# A minibinder against an oyster C-type lectin domain

The starting design is a 70-residue minibinder that lays two helices and an N-terminal loop against a helix of its target, a C-type lectin domain-containing protein from oysters (Ostreidae).

Target sequence: MRGFCFVYLLVILTVNCTYGCKTGWMQFQNKCYYFSVLAREWGVASSYCKAFKSKLAEPQTEAEAHFLSSHAQKFGGKSFWIGITDMVEETTWTYASNQQPIHIASFWGVHEPNGHAVENCAMLWSGSHDKMADYTCAGGLNFICEQDQEFSEVQNEVIG

Starting design: QNHGYPFNKSSPEERDKEVKEIIDIIVEEYDDVEEAAETLKELFGDNEELYQKYKKQLLEKAEEKKKAQQ

This is the structural model for those sequences.
């Protein structure tokens, strides 16, 4: 969806406003996602996302989860960390950024989560065609960062 | 267990490699060196010694970027 811009009549200043994502980031709805080529422990992966002014992906809807799953599958056999944990309270899976219960419990893979107290981080698991599964947070996996789309402004000036 | 310190389980060599990659990202994403340093500090929590070790590297990389923009 394109941004909304105004043009001033006194100077024909054409401002092309686009909502977009940085090079290498994928767009879905109002968010941008980065699928890493690096594999890192969950906490380190989260730190990479923070460095990108982002966070580990926190899918809020089944549509968002399916988008992430579908694109994760393009990486052939890779599993991806997402920003969902039960570290604060065992068996209570929450979004890492705000500790709110997840809205996508239906996206757990068959028989997932199954790791109990030793698997406190959620991944999109290649073994389940990138449905959610729990895993040890110390595991090295690829990861997905998310951030809101950046508004960009491109000005074309014509003096008339 | 180590919720505030994501690098505590890495060997010093693994941590150095990981943090160097993160510093490169921060320098590219942040133009303001003070904001860049604050972001780096958050990764180490209360571990001031590790923060100061890597802050030196951040400042060097930020200076290289500044020279490249002249």
């Amino acid at each position: 969806m394109r941004g909304f811009c105004f043009v001033y009549l006194l100077v024909i200043l054409t401002v092309n406003c686009t909502y977009g994502c940085k090079t290498g980031w994928m767009q879905f709805q109002n968010k941008c996602y980065y699928f890493s080529v690096l594999a890192r422990e969950w906490g380190v992966a989260s730190s990479y996302c923070k460095a990108f002014k982002s966070k580990l992906a926190e899918p809020q809807t089944e549509a968002e989860a399916h988008f992430l799953s579908s694109h994760a599958q393009k990486f052939g056999g890779k599993s991806f960390w997402i920003g969902i944990t039960d570290m604060v309270e065992e068996t209570t899976w929450t979004y890492a950024s705000n500790q709110q219960p997840i809205h996508i419990a239906s996206f757990w893979g068959v028989h997932e989560p199954n790791g109990h107290a030793v698997e406190n981080c959620a991944m999109l698991w290649s073994g389940s065609h990138d449905k959610m599964a729990d895993y040890t947070c110390a595991g090295g996996l690829n990861f997905i960062c998310e951030q809101d789309q950046e508004f960009s402004e491109v000005q074309n000036e014509v003096i008339g | 267990q180590n919720h505030g310190y994501p690098f505590n389980k890495s060997s010093p060599e693994e941590r150095d490699k990981e943090v160097k990659e993160i510093i490169d990202i921060i320098v590219e994403e942040y133009d303001d060196v003070e904001e860049a340093a604050e972001t780096l500090k958050e990764l180490f929590g209360d571990n001031e010694e590790l923060y100061q070790k890597y802050k030196k590297q951040l400042l060097e990389k930020a200076e290289e970027k500044k020279k490249a923009q002249q």

The binder's I22, I25 and I26 cover a largely hydrophobic patch formed by target Y48, A51 and F52. Charged target residues flank it: R40 and E41 at one end, and K22, K50 and K53 at the other.

All structures and binding changes here come from a model's predictions of each interface, not from measurements. Each mutant is built on and compared with the current lead, initially the starting design.

## E21Y and I25F

Q: In helix 1, binder E21 salt-bridges target R40 and hydrogen-bonds to Y48, while binder I25 covers the hydrophobic patch. What if both become aromatic?

A: Predicted affinity is lower. No reliable pose emerges; the rings may crowd the patch.

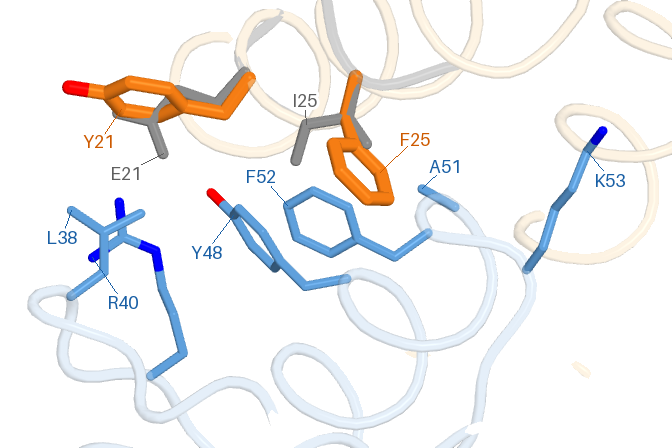
E21Y and I25F near target R40, Y48, A51 and F52, with old side chains gray, new ones orange and target residues blue. Only one of the repeated predictions is pictured each time, with dashes for its possible hydrogen bonds; only those that persist from model to model count as bonds in the text.

## S10M

Q: Binder loop residue S10 only grazes target E41. What does methionine do here?

A: The modelled interaction gets weaker. The placement is uncertain, so contacts offer no explanation.

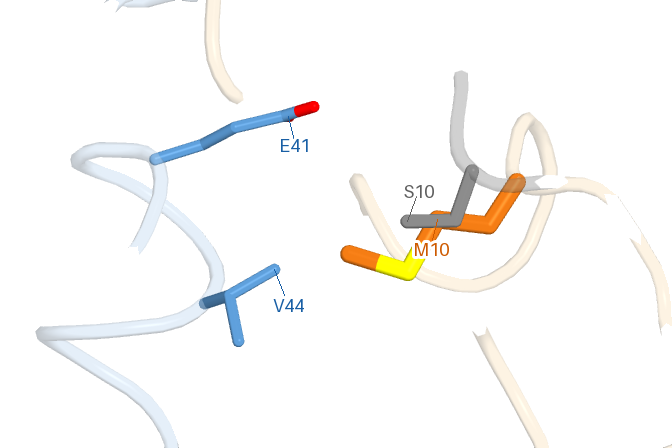
S10M beside target E41 and V44.

## E29H and L43F

Q: Binder E29, in helix 1, salt-bridges target K22. Binder L43, in helix 2, rests on target S47 and K50. How do histidine and phenylalanine fare, respectively?

A: Predicted affinity drops, and no dependable pose is found. Lost charge or added bulk could be responsible.

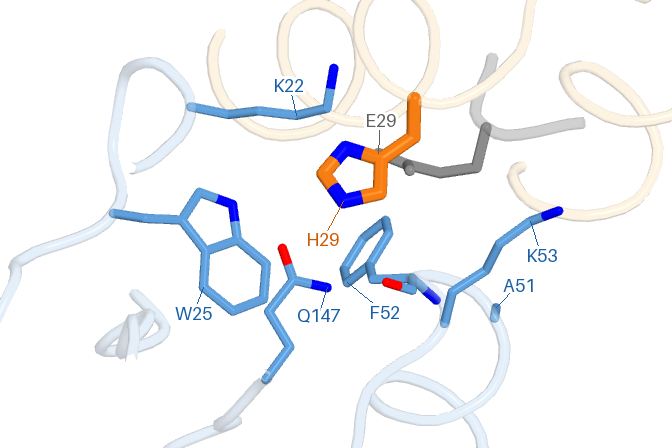
E29H near target K22, F52 and K53.

## K9R and L43I

Q: Binder loop residue K9 brushes target E41, and binder L43 meets target S47 and K50. What follows from arginine at 9 and isoleucine at 43?

A: The modelled interaction gets much stronger, and this mutant becomes the current lead. R9 salt-bridges target E41 and touches A138. Binder I43 keeps leucine's partners, while binder Y30 gains a hydrogen bond to the target's K50 backbone. The new charge pair plausibly helps, though both changes may contribute.

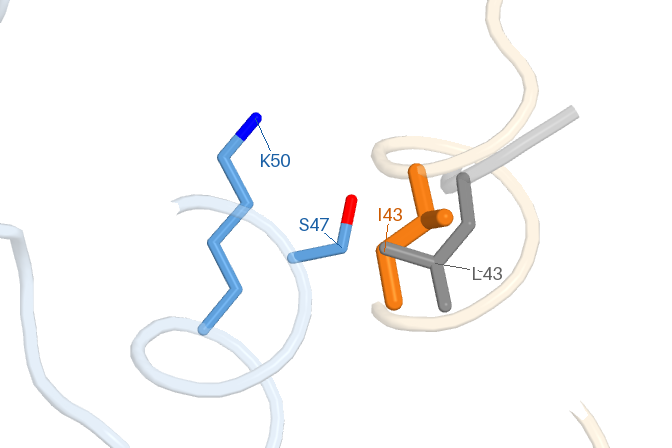
L43I beside target S47 and K50.

## E29Q

Q: Binder E29 pairs with target K22 and contacts F52 and K53. What happens with glutamine, its neutral counterpart?

A: Predicted affinity is much lower. Q29 hydrogen-bonds to target K22 but leaves F52, and binder Y30 loses its hydrogen bond. Since the side chains are similar in size, charge probably matters.

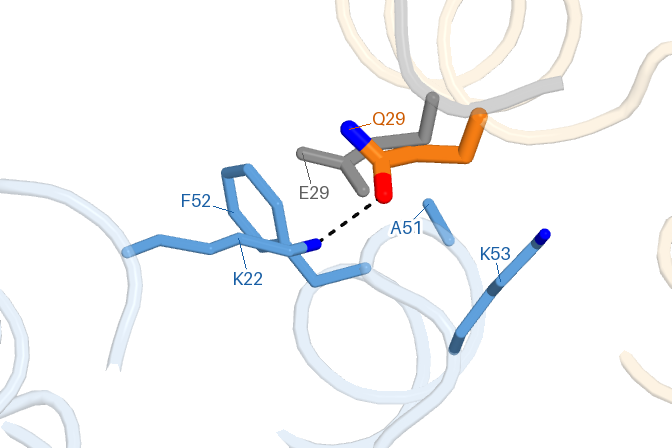
E29Q near target K22, F52 and K53.

## S10M alongside R9 and I43

Q: Binder S10 still only skims target E41. What does methionine do in this background?

A: Predicted affinity is much higher, so M10 joins R9 and I43 in the current lead. It packs against target V44. Binder E18 gains contacts with target V44 and Y48, while binder E21 gives up its bridge to target R40. Covering V44 likely helps, but the earlier S10M result suggests that the benefit depends on R9, I43 or both.

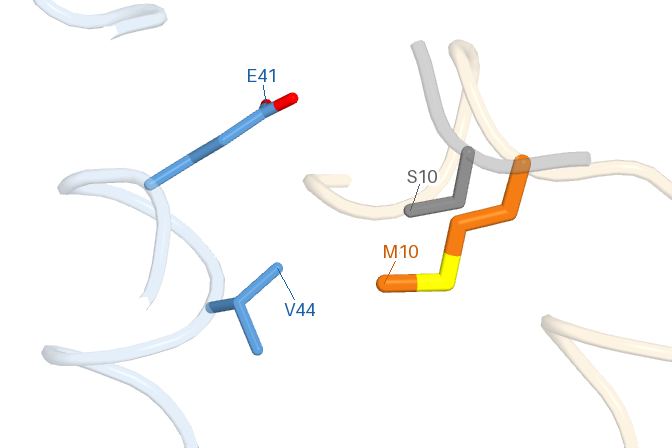
S10M with target E41 and V44.

## P6Q and Y30F

Q: In the binder's loops, P6 sits on target G43 and V44, and Y30 hydrogen-bonds to the target's K50 backbone. What if they become glutamine and phenylalanine?

A: The modelled interaction weakens sharply, and the binder shifts. Q6 bonds to the target's G43 backbone but leaves V44, while F30 lacks the hydroxyl that bonded to target K50. Either loss could matter.

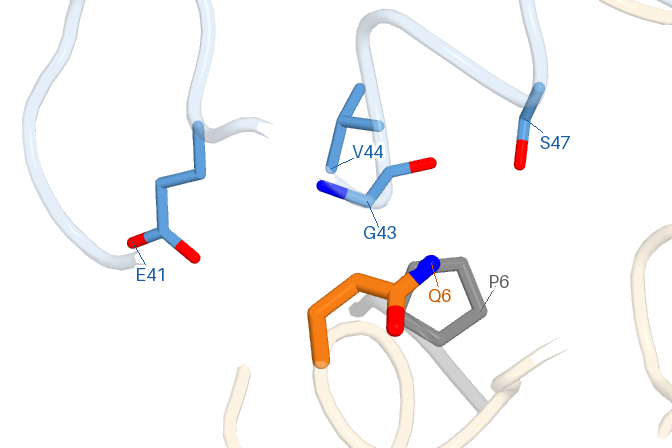
P6Q near target G43 and V44.

## I43M

Q: Binder I43 lies against target S47 and K50. How does unbranched methionine compare?

A: It gives much lower predicted affinity. M43 keeps only target S47, and binder R9 loses target A138. Isoleucine's compact, stiffer shape may seat helix 2 better.

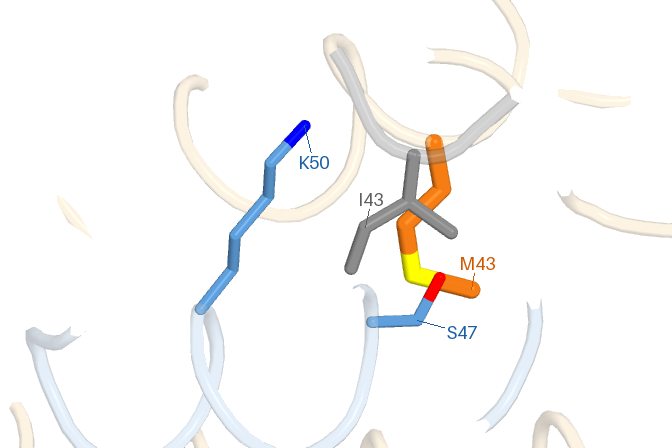
I43M beside target S47 and K50.

## R9V

Q: Binder R9 reaches target E41 and A138. What is the effect of a small hydrophobic valine?

A: The modelled interaction is weaker. V9 hardly reaches target E41 and cannot form a salt bridge, suggesting that arginine's length and charge are useful.

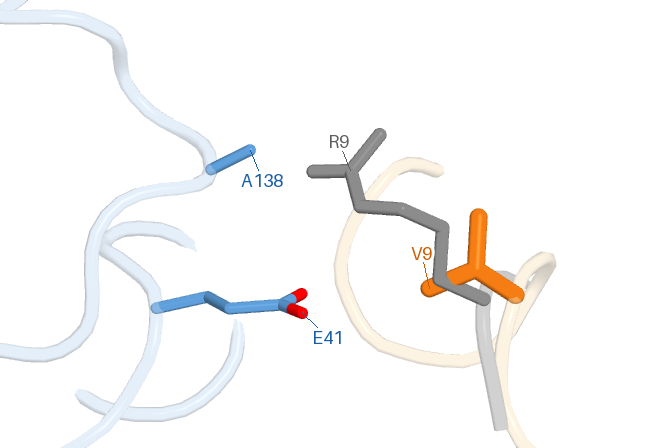
R9V near target E41 and A138.

## R9Y and E18S

Q: Binder R9 pairs with target E41. Binder E18, in helix 1, salt-bridges target R40 and hydrogen-bonds to Y48. What about tyrosine at 9 and serine at 18?

A: Predicted affinity falls steeply. Y9 finds no lasting partner, and S18 only brushes target V44 and Y48. Removing both salt bridges is a likely cause, even though binder E21 regains target R40.

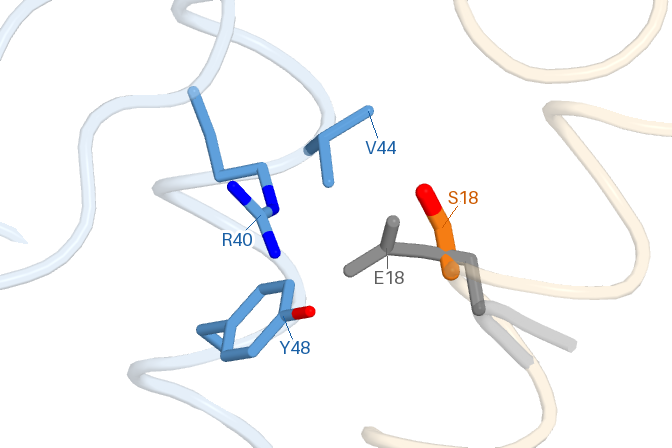
E18S near target R40, V44 and Y48.

## F7Y and E18Q

Q: Binder loop residue F7 leans on target V44, and binder E18 engages target R40, V44 and Y48. What comes of adding a hydroxyl at 7 and neutralizing 18?

A: A weaker modelled interaction results. Y7 holds no stable contact and Q18 makes only glancing ones. Binder Y5 moves onto target V44 and S47, apparently without making up the difference.

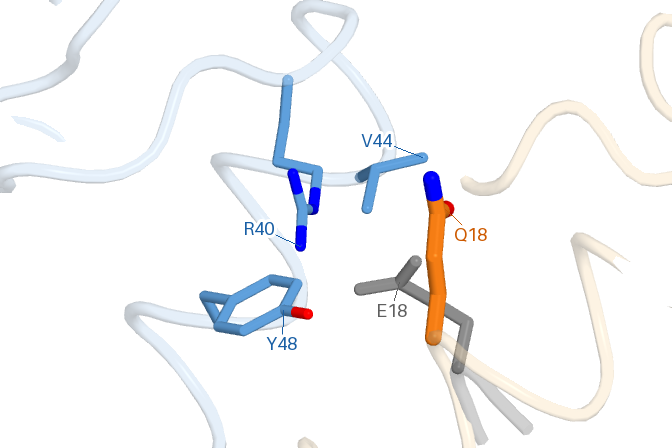
E18Q beside target R40, V44 and Y48.

## F7Y and E29R

Q: Binder F7 touches target V44, and binder E29 pairs with target K22. How does tyrosine at 7 combine with arginine at 29?

A: Predicted affinity is far lower. Y7 again disengages. R29 keeps target F52 and K53 but puts a positive charge beside K22, which probably repels it.

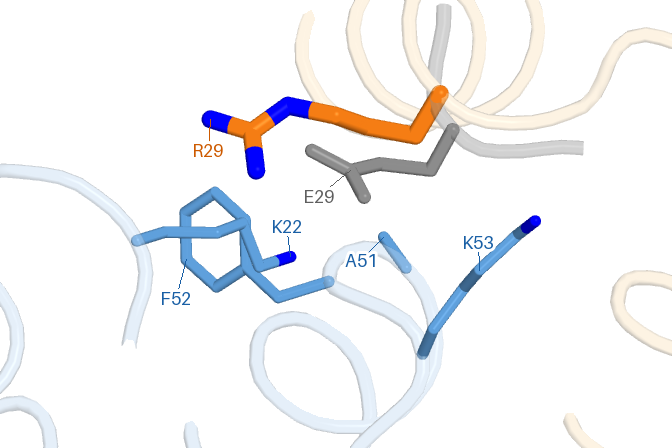
E29R near target K22, F52 and K53.

## R9K and Y30F

Q: Binder R9 bridges to target E41, and binder Y30 bonds to the target's K50 backbone. What do their close relatives, lysine and phenylalanine, do?

A: The modelled interaction gets much weaker, with no trustworthy pose. Losing arginine's broad hydrogen-bonding group and tyrosine's hydroxyl may loosen both ends of the interface.

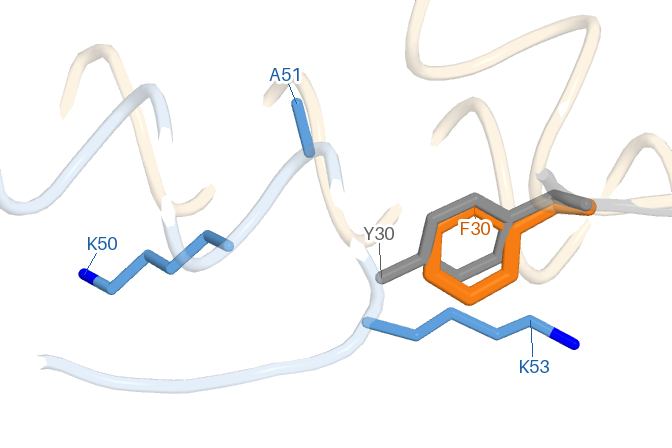
Y30F near target K50, A51 and K53.

## E29D and Y30F

Q: Binder E29 and Y30 hold target K22 and the K50 backbone, respectively. What if the acid is shortened and the hydroxyl removed?

A: Predicted affinity drops greatly, and the binder's position is unresolved. Aspartate may fall short of target K22, but its effect cannot be separated from that of Y30F.

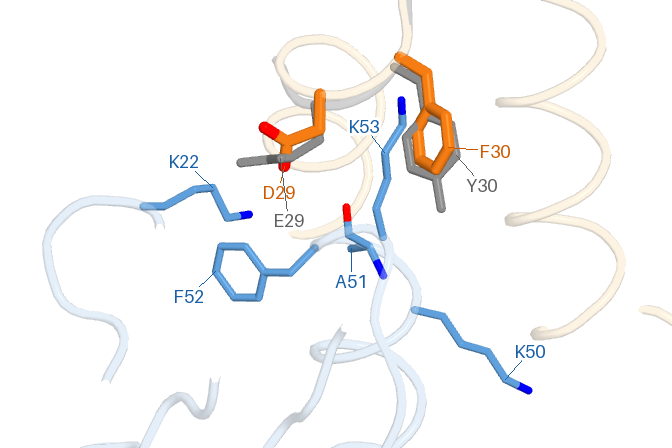
E29D and Y30F near target K22, K50 and K53.

## E18F and I22V

Q: In helix 1, binder E18 bonds to target R40 and Y48, and binder I22 also touches that tyrosine. How do phenylalanine at 18 and valine at 22 perform?

A: The modelled interaction is far weaker. F18 covers target V44 and Y48 without the polar bonds, and V22 scarcely reaches the patch. The ring's packing seems unable to offset these losses.

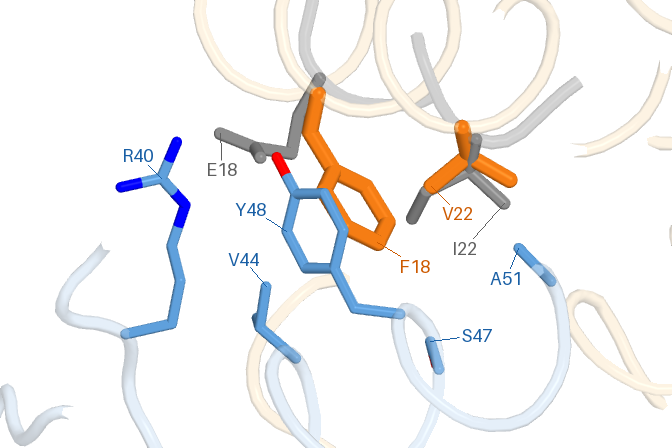
E18F and I22V near target R40, V44, Y48 and A51.

## Y30Q and E35D

Q: Binder Y30 contacts target K50, A51 and K53, while binder E35, in helix 2, grazes target K53. What happens with glutamine at 30 and aspartate at 35?

A: Predicted affinity is much lower. No clear pose is available, but Y30 had more contacts to lose, making its replacement the likelier cause.

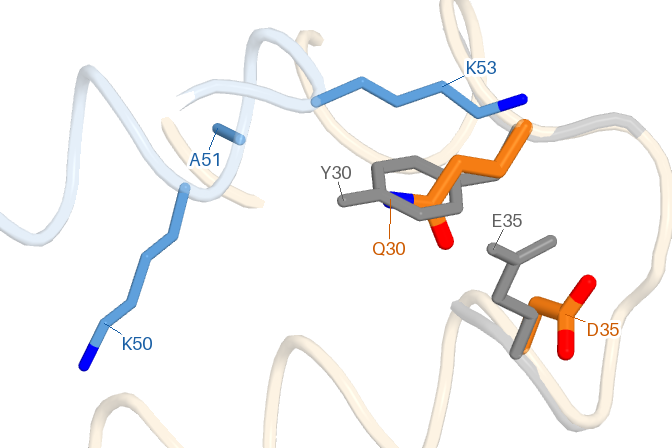
Y30Q and E35D near target K50, A51 and K53.

## R9K and E21I

Q: Binder R9 pairs with target E41, and binder E21 hydrogen-bonds to target Y48. What do lysine at 9 and isoleucine at 21 bring?

A: The modelled interaction weakens. I21 rests on target Y48 without a hydrogen bond. K9 makes no persistent contact, suggesting that positive charge alone does not secure target E41.

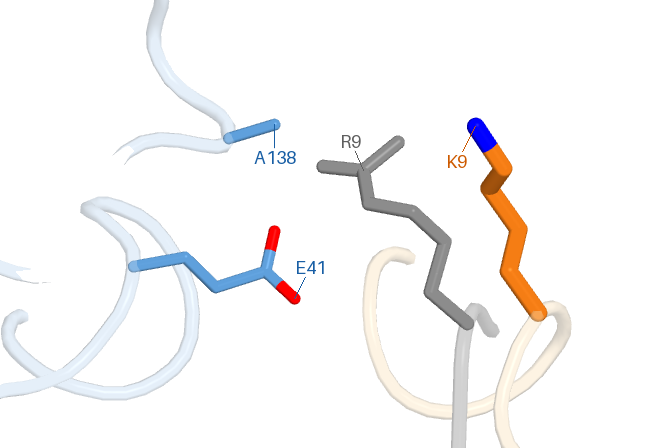
R9K near target E41 and A138.

## E29D and I43A

Q: Binder E29 reaches target K22, and binder I43 meets target S47 and K50. What if both side chains get shorter?

A: Predicted affinity falls a long way, and the model cannot place the binder reliably. Either helix may have lost its reach to the target.

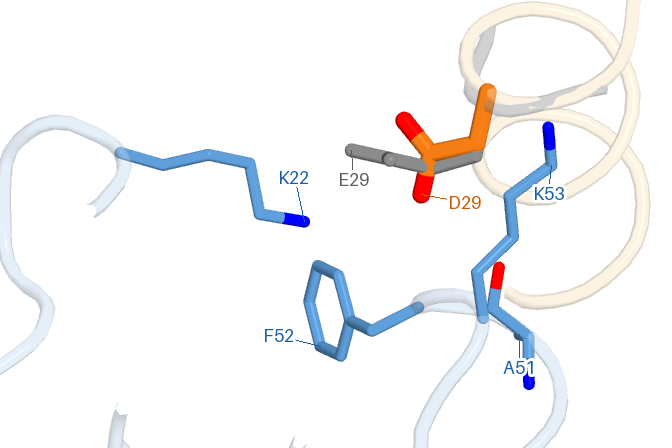
E29D near target K22, F52 and K53.

## I25V

Q: Binder I25 sits among target Y48, A51 and F52. How does valine, one carbon smaller, compare?

A: The modelled interaction gets much weaker. There is no settled pose to inspect, but the patch probably needs isoleucine's extra carbon for a close fit.

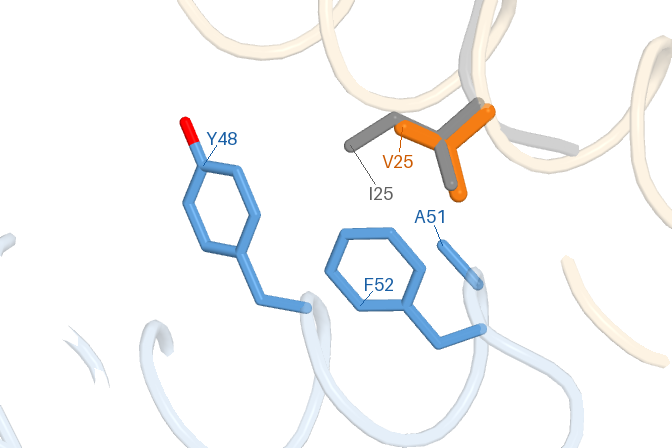
I25V beside target Y48, A51 and F52.

## The final design

The best design overall carries K9R, S10M and L43I, and its predicted affinity is much higher than that of the start. Its interface is confidently modelled.

Final sequence: QNHGYPFNRMSPEERDKEVKEIIDIIVEEYDDVEEAAETLKEIFGDNEELYQKYKKQLLEKAEEKKKAQQ

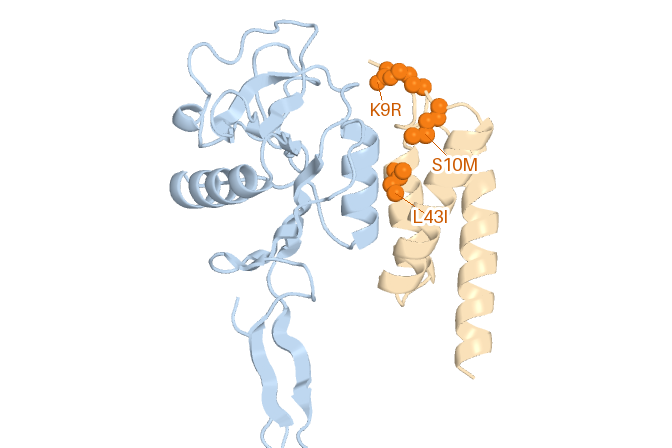
The final complex, with the target pale blue, the binder pale orange, and K9R, S10M and L43I as orange spheres.

## What this target wants

The predictions favor a closely fitted hydrophobic center. Binder I22, I25 and I26 cover target Y48, A51 and F52, and even trimming I25 to valine is costly. Branched I43 suits target S47 and K50 better than methionine does. Binder P6, F7 and M10 gather around target V44, with M10 favored only once R9 and I43 are present.

Around that center, the predictions favor polar partners with suitable charge and reach: binder R9 for target E41, binder E18 for target R40 and Y48, binder E29 for target K22, and binder Y30 for the target's K50 backbone.

They argue against removing the negative charge at binder position 29 or replacing arginine at 9. Replacing binder E18 or Y30 also looks unfavorable, although that evidence comes only from paired changes.